The target is pyridoxamine 5'-phosphate oxidase from Alphaproteobacteria, or possibly one domain of it. The binding site spans several strands and a neighbouring helical region, mixing hydrophobic patches with positively charged side chains.

Target sequence: MLRAEHPSTPSEELAERRGWTGPTLADGVLTAELAEFCQSGLSIVLASSDAARRPVVGRGLACRIDADGRIRVTYREAPNLALQQALAAGAPVAATFTKPYSHRSIQLKAPRAEIVRPAPPDGPATFVQASAFRDELISVGYTETLASGYTRFEPHELAALEFLPESAFVQTPGPSAGSALTP

Starting minibinder, 90 residues: FSKLFNALDIGDFPESEAAYAFSRLFILSKLDIVDYYQERGETEGIPEEAVERLNAVLEKLEEAEENGELDDFDFDDLGLEEIADMFEDN

Predicted structure:
């Protein structure tokens, strides 16, 4: 088994860690397990298409998923301006969530995302999830310098985007890569 | 860390355009870290050679994009994994 003995986090533990009382897994693409995964210590890569129909990519820092399944991703604004501009112009969004140890990777897609103002809970919530990602990076061999640099932010740097996922895909390297998750 | 599969899942992009976007994200993410620590005078653990390589490959990559040469560009020859290894603790 290549994966570590990292246990699945029960819904109770996720709710306690996030102050989240549990998502309603409606007819959408998000299950409780998928939502728990996306809100854990992991890498978030964001992608869209610019006005010239060229790909633009950026990095997210954290996300929160509400009871309606809407996902809110926080990110540092300055290094993600091209991505933000593409989304503000109405381009589609893809968000890829990847665990560094297991390489487990899930992609969420939507036809658009909204750029929203950061809210007071965003800073504290981002700190928690980014710190968990830093710890994951260190556990797989990254230096403290690199792990801390990747996961750093100041509260004034934060921006946020929101979308309602319409599809989810397995992106874990292997035979199942690109397979849709059944709703 | 497959940089192509993330970009390919958002539309029908040529592979060269996706590779450009991901390679640029990788390079700029590292340079952003370097800039952060340099501004604070905390440069131990940041090899000068790795920074020089990042800037050189970024320039090479951006020139290929400006000249419309991405379809002929050898993204594997950028050596991004080797550069990443330079930042690891020995």
């Amino acid at each position: 088994m290549l994966r570590a003995e990292h246990p699945s986090t029960p819904s109770e533990e996720l709710a306690e860690r996030r102050g989240w009382t549990g998502p309603t897994l409606a007819d959408g693409v998000l299950t409780a397990e998928l939502a728990e995964f996306c809100q854990s210590g992991l890498s978030i890569v964001l992608a869209s298409s610019d006005a010239a129909r060229r790909p633009v990519v950026g990095r997210g820092l954290a996300c929160r998923i509400d009871a309606d399944g809407r996902i809110r991703v926080t990110y540092r604004e300055a290094p993600n301006l091209a991505l933000q501009q593409a989304l503000a112009a109405g381009a589609p969004v893809a968000a890829t969530f990847t665990k560094p140890y297991s390489h487990r990777s899930i992609q969420l897609k939507a036809p658009r995302a909204e750029i929203v103002r950061p809210a007071p809970p965003d800073g504290p919530a981002t700190f928690v999830q980014a710190s968990a990602f830093r710890d994951e990076l260190i556990s797989v061999g990254y230096t403290e310098t690199l792990a801390s640099g990747y996961t750093r932010f100041e509260p004034h740097e934060l921006a946020a985007l929101e979308f309602l996922p319409e599809s989810a895909f397995v992106q874990t390297p292997g035979p199942s890569a690109g397979s849709a998750l059944t709703p | 860390f497959s940089k192509l599969f993330n970009a390919l899942d958002i539309g029908d992009f040529p592979e060269s355009e996706a590779a450009y976007a991901f390679s640029r994200l990788f390079i700029l993410s590292k340079l952003d870290i370097v800039d952060y620590y340099q501004e604070r005078g905390e440069t131990e653990g940041i090899p000068e050679e790795a920074v020089e390589r990042l800037n050189a490959v970024l320039e090479k990559l951006e020139e290929a994009e400006e000249n419309g040469e991405l379809d002929d560009f050898d993204f594997d020859d950028l050596g991004l994994e080797e550069i990443a290894d330079m930042f690891e603790d020995n």

All structures and binding effects here are computed predictions, with no experimental measurements behind them. Each mutant is compared with the parent, meaning the best design so far, and its substitutions are kept only if it becomes the new parent. Substitutions are always in the binder.

Is the N6L/F87N mutant a stronger binder than the starting design?

Prediction: No, about equivalent. Binder position 6 only grazes the target before and after. In helix 4, Asn87 still rests against target Leu146 as Phe87 did, so this contact may not require an aromatic ring.

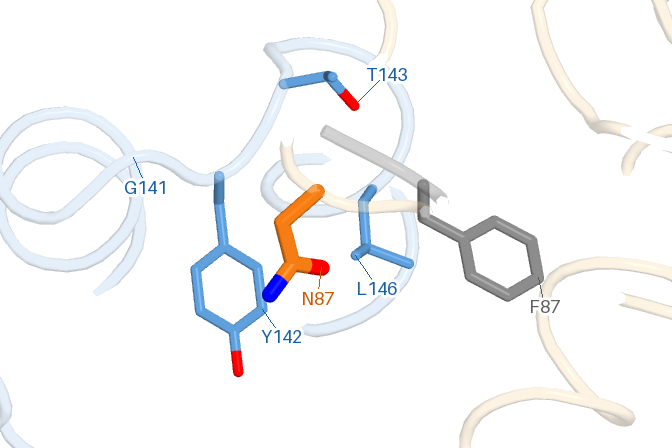
F87N near target Gly141, Tyr142, Thr143 and Leu146, with the old binder laid onto the new pose, the old side chain gray, the new one orange and target residues blue. Each close-up shows one of several predicted models, with close polar atoms joined by dashes; some don't hold up in repeat predictions, and the text doesn't count them.

Is A21M/S29D worse at binding than the parent?

Prediction: Yes, it is worse. In helix 2, Met21 touches the same target residues as alanine, Pro55 and Val57, and Asp29 gains a salt bridge to target Arg59. However, binder Leu25 loses contact with target Gly58, perhaps because the longer methionine crowds a close fit.

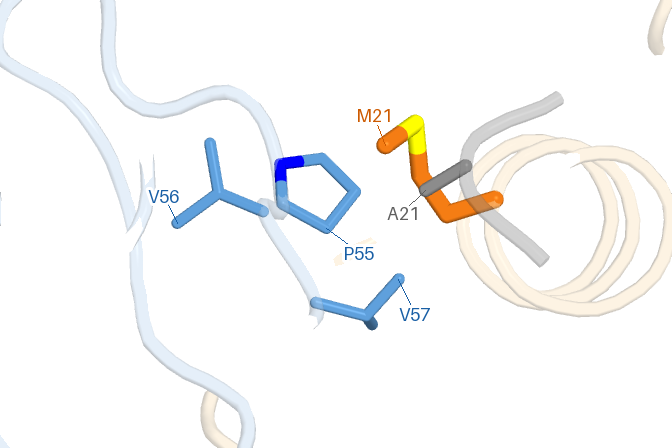
A21M beside target Pro55, Val56 and Val57.

Compare K3F/I33V with the parent: which binds more tightly?

Prediction: The mutant, which becomes the new parent. Val33 in helix 2 keeps isoleucine's contacts with target Gly149 and Tyr150 and adds Leu146. Binder Tyr37 gains a hydrogen bond to the target's Gly149 backbone, although binder Lys30 lets go of Tyr150. Phe3 has no stable contact in this model. The smaller valine may seat the helix better, but the two substitutions are not separated.

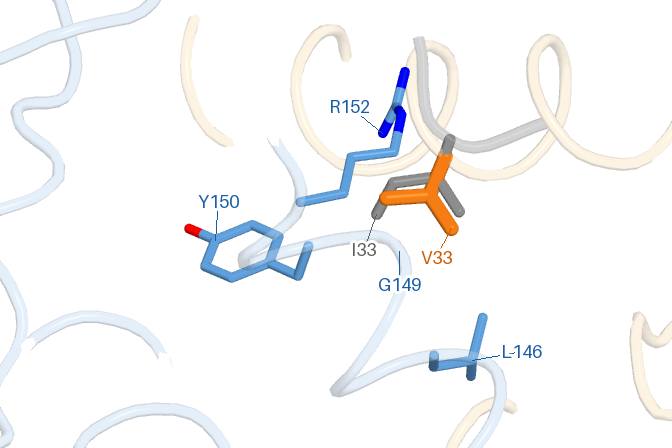
I33V among target Leu146, Gly149, Tyr150 and Arg152.

Is F22M/D32W a stronger binder than this new parent?

Prediction: No, far weaker. Met22 retains target Val45 and adds Val57, but Trp32 gives up aspartate's salt bridges to target Arg76 and Arg152. A bulky ring probably suits this charged spot poorly.

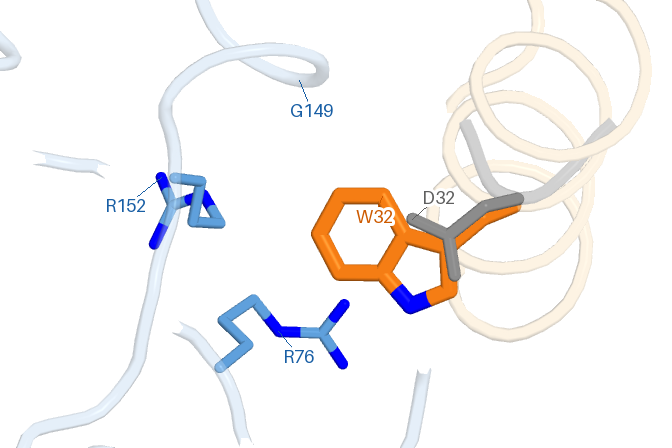
D32W near target Arg76, Gly149 and Arg152.

Does L70D/E88N bind less well than the parent?

Prediction: Yes, less well. Both are loop positions: residue 70 has no lasting target contact, and Asn88 meets target Gly141 as glutamate did. Elsewhere, binder Glu65 loses its salt bridge to target Arg54, but the local contacts offer no explanation.

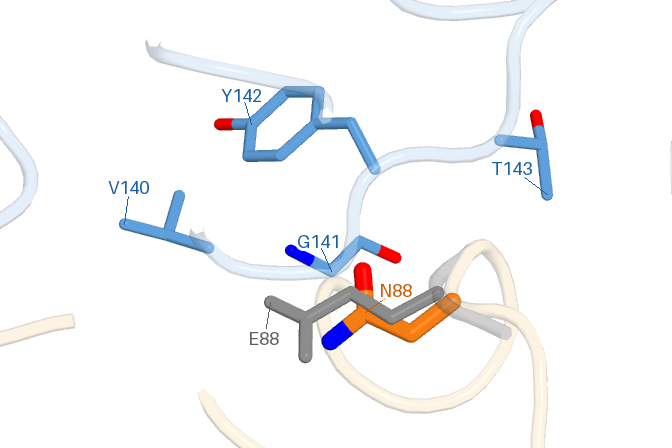
E88N alongside target Val140, Gly141, Tyr142 and Thr143.

Which binds more tightly, F13Y/A21L/V33Y or the parent?

Prediction: The parent, by a wide margin. Each substitution enlarges a side chain already lying against the target: Phe13 on Ser49, Arg54 and Pro55, Ala21 on Pro55 and Val57, and Val33 around Gly149. Crowding is plausible, but the mutant cannot be placed reliably, so its contacts are unknown.

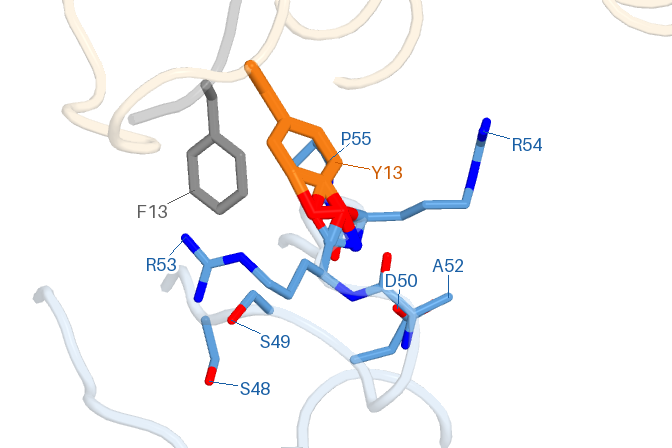
F13Y with target Ser49, Arg53, Arg54, Pro55 and their neighbours.

Does E65Q/F87Y bind more strongly than the parent?

Prediction: No, more weakly. Tyr87 preserves the contact with target Leu146. In helix 3, glutamine has roughly glutamate's shape without its charge, and the salt bridge from position 65 to target Arg54 disappears. That loss seems the likelier cause.

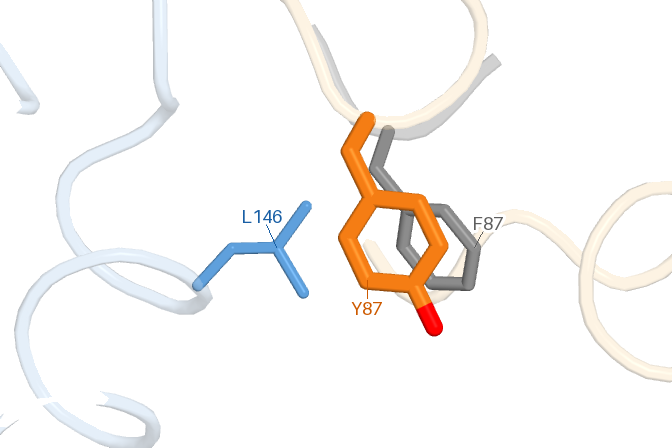
F87Y next to target Leu146.

Is F13M/Y37Q a poorer binder than the parent?

Prediction: Yes, much poorer. Met13 keeps target Pro55 but loses Ser49 and Arg54. Gln37 still touches target Thr145, yet lacks tyrosine's hydrogen bonds to the Thr145 and Gly149 backbone. Both aromatic residues probably supply a shape and reach that flexible replacements cannot match.

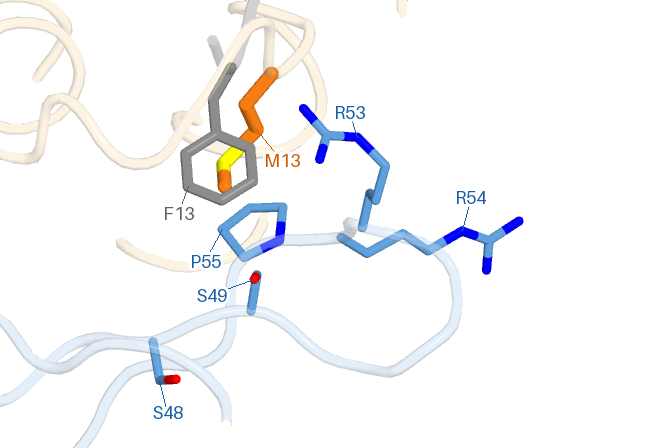
F13M near target Ser48, Ser49, Arg53, Arg54 and Pro55.

Between Y36H/I46K and the parent, which is the tighter binder?

Prediction: The parent, by far. His36 lies against target Arg152 as tyrosine did, and even adds a hydrogen bond. Lys46, in a binder loop, loses isoleucine's glancing contact with target Thr145 and Leu146. These modest changes do not explain so large a drop.

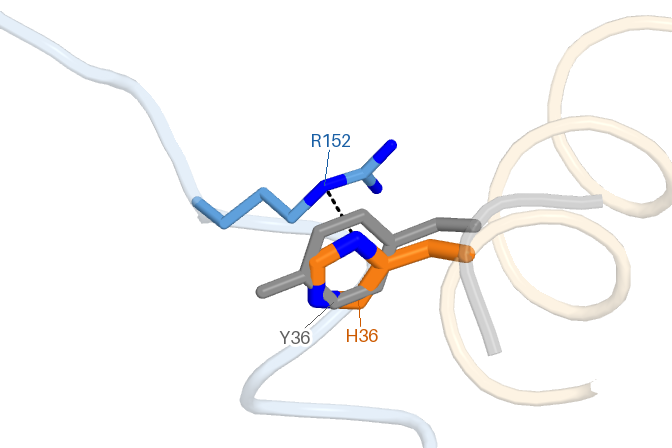
Y36H beside target Arg152.

Is Y36D/E65W a stronger binder than the parent?

Prediction: No, much weaker. Asp36 trades packing against target Arg152 for a salt bridge to Arg76, while binder Asp32 loses its bridges to both. Trp65 touches target Arg54 but cannot pair with its charge. The new bridge apparently falls well short of repaying these losses.

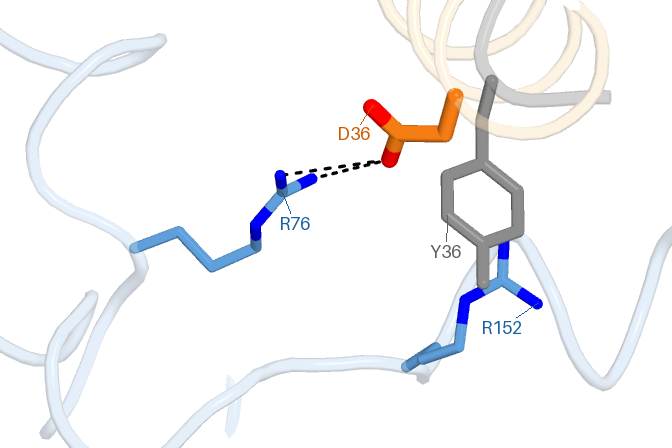
Y36D with target Arg76 and Arg152.

Is D9F/I10D/E88F worse at binding than the parent?

Prediction: No, it is about equivalent. Two neighbours in a binder loop exchange roles. Asp10 takes over Asp9's salt bridge to target Lys109, while Phe9 takes over Ile10's contact with target Ala47 and adds Pro55 and Val57. Phe88 reaches target Tyr142 as well as Gly141. The loop may accept its acidic and hydrophobic residues in either order.

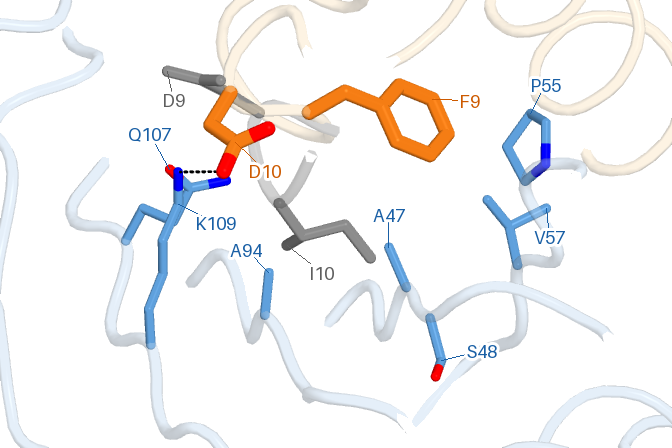
D9F/I10D near target Ala47, Pro55, Val57 and Lys109.

Compare L25T/Y36E with the parent: which holds the target more tightly?

Prediction: The parent does, by a large margin. In helix 2, Leu25 spans target Val57, Gly58 and Arg59, whereas the shorter threonine reaches only Val57. Glu36 pairs with target Arg76 and Arg152, but binder Asp32 again loses both, suggesting that the acids compete for the same partners.

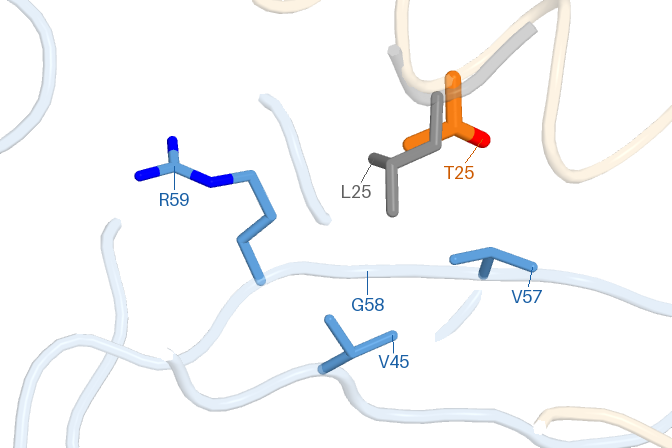
L25T facing target Val45, Val57, Gly58 and Arg59.

Does F3L/V33I/A50E bind more strongly than the parent?

Prediction: No, more weakly. Binder positions 3 and 50 make no persistent contact in either model. Ile33 touches the same target residues as valine, but binder Ser29 loses target Tyr150 and binder Ala7 loses target Thr96. This fits a preference for valine at 33, though again other substitutions come along.

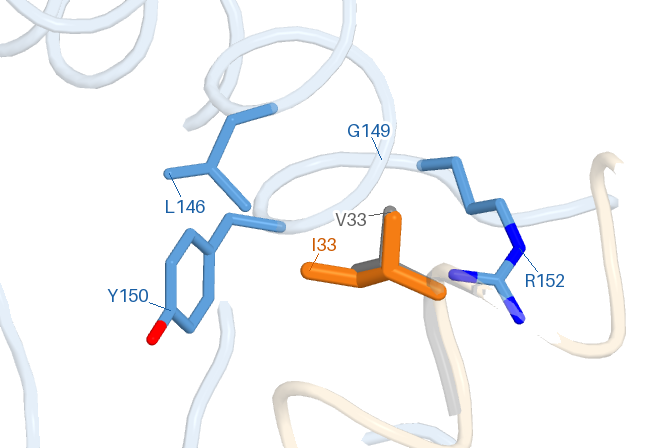
V33I among target Leu146, Gly149, Tyr150 and Arg152.

Is F22I/V57A a poorer binder than the parent?

Prediction: No, it is better, and it becomes the parent. Phe22 rested on target Val45, while Ile22 only brushes Val45 and Val57. The binder's own residue 57, in helix 3, has no stable target contact. Binder Leu25 now reaches target Val45, and binder Phe87 gains backbone hydrogen bonding with target Thr143, so the benefit may come indirectly from repacking.

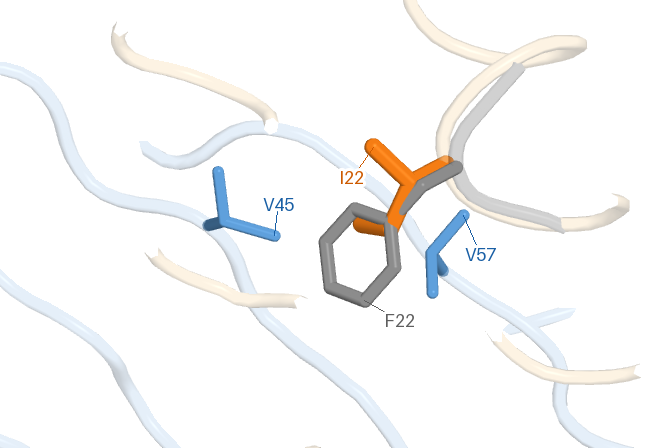
F22I beside target Val45 and Val57.

Which binds more tightly, E17R/K30Q/D32N or the updated parent?

Prediction: The parent. Arg17 keeps glutamate's contact with target Pro55 but brings a positive charge close to target Arg54. Gln30 largely withdraws from target Leu146, and Asn32 replaces the salt bridges to target Arg76 and Arg152 with hydrogen bonds. Charge repulsion and lost packing are plausible causes, though neither is isolated.

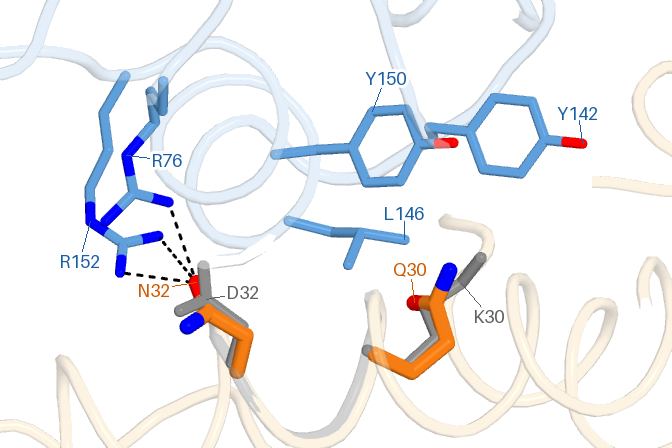
K30Q/D32N with target Arg76, Tyr142, Leu146, Tyr150 and Arg152.

Is L25I/A84I a stronger binder than the parent?

Prediction: No, weaker. Ile25 keeps target Val57 but loses Val45, Gly58 and Arg59, while position 84 loses only a faint contact with target Tyr142. Like threonine, isoleucine branches near the backbone and seems to lack leucine's reach across the strands.

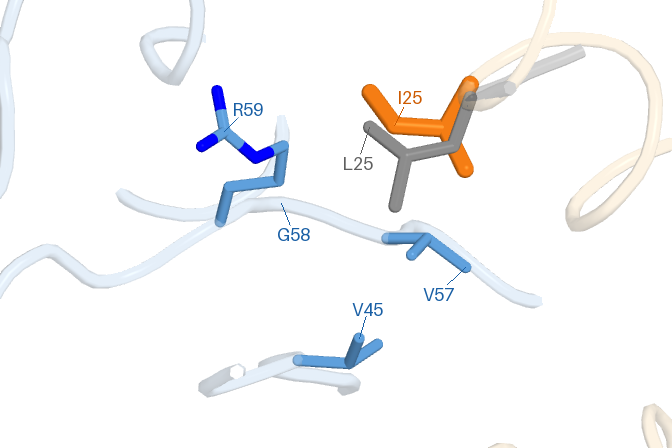
L25I facing target Val45, Val57, Gly58 and Arg59.

Does K30M/E65D/E88K bind less well than the parent?

Prediction: No, it binds better and takes over as parent. Each position keeps its target partners: Met30 has Leu146, Asp65 its salt bridge to Arg54, and Lys88 has Gly141 and Tyr142. Binder Phe1 gains packing against target Leu146 and Tyr150, and binder Glu17 pairs with target Arg54. Methionine may suit the hydrophobic patch better than lysine, but the gain belongs to the set.

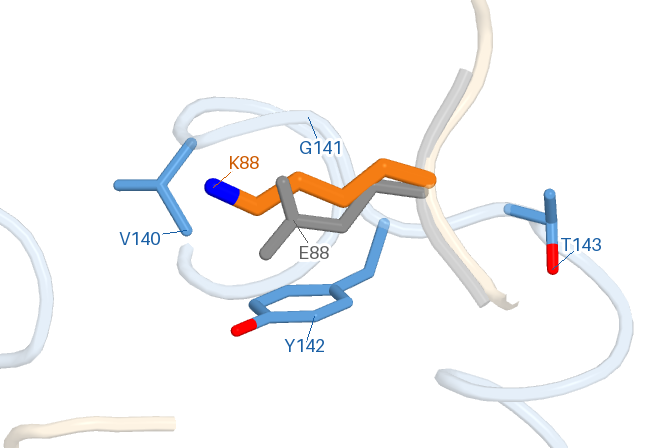
E88K alongside target Val140, Gly141, Tyr142 and Thr143.

Compare Y20F/D32N with that parent: which binds more tightly?

Prediction: Neither; they look equivalent, so the parent stays. Either ring at position 20 only skims target Arg54. Asn32 again makes hydrogen bonds to target Arg76 and Arg152 in place of salt bridges. These apparently suffice, which points to E17R or K30Q as the source of the earlier loss.

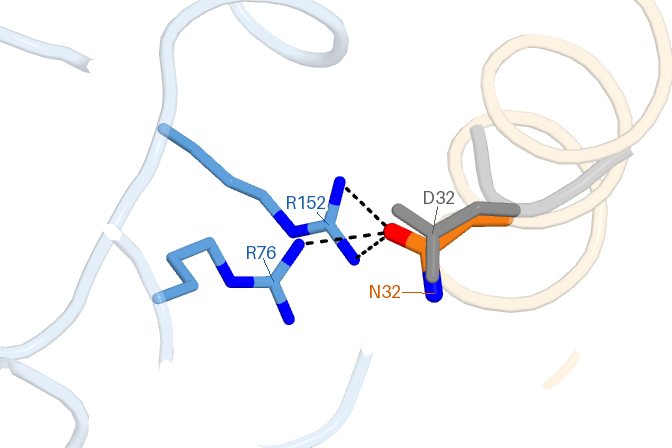
D32N with target Arg76 and Arg152.

The best design overall carries K3F/F22I/K30M/I33V/V57A/E65D/E88K. It is predicted to bind far better than the start, and its interface is modelled with confidence.

Final sequence: FSFLFNALDIGDFPESEAAYAISRLFILSMLDVVDYYQERGETEGIPEEAVERLNAALEKLEEADENGELDDFDFDDLGLEEIADMFKDN

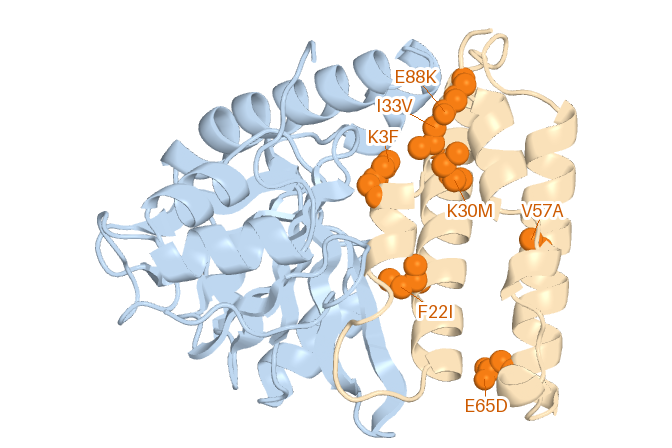
The final complex, with the target pale blue, the binder pale orange and side chains that differ from the start as orange spheres.

The predictions favor a binder whose helix 2 fits closely across this target. That means small side chains at Ala21 and Val33, Leu25 reaching over the strands, Tyr36 against target Arg152, and Tyr37 hydrogen bonding to the target's helical backbone. Binder Phe13 and Met30 add packing at target Pro55 and Leu146, respectively. In the final model, binder Phe3 also settles against target Phe133 and Leu137. Because substitutions come in groups, these individual preferences are inferences.

Around the target's arginines, the favored pattern is acidic residues at binder positions 17 and 65 facing Arg54, with aspartate or asparagine at 32 facing Arg76 and Arg152. The predictions argue against bulky residues at 21, 32 or 33, threonine or isoleucine at 25, a positive charge at 17, and replacing Phe13, Tyr36 or Tyr37, even when the replacement offers a new salt bridge.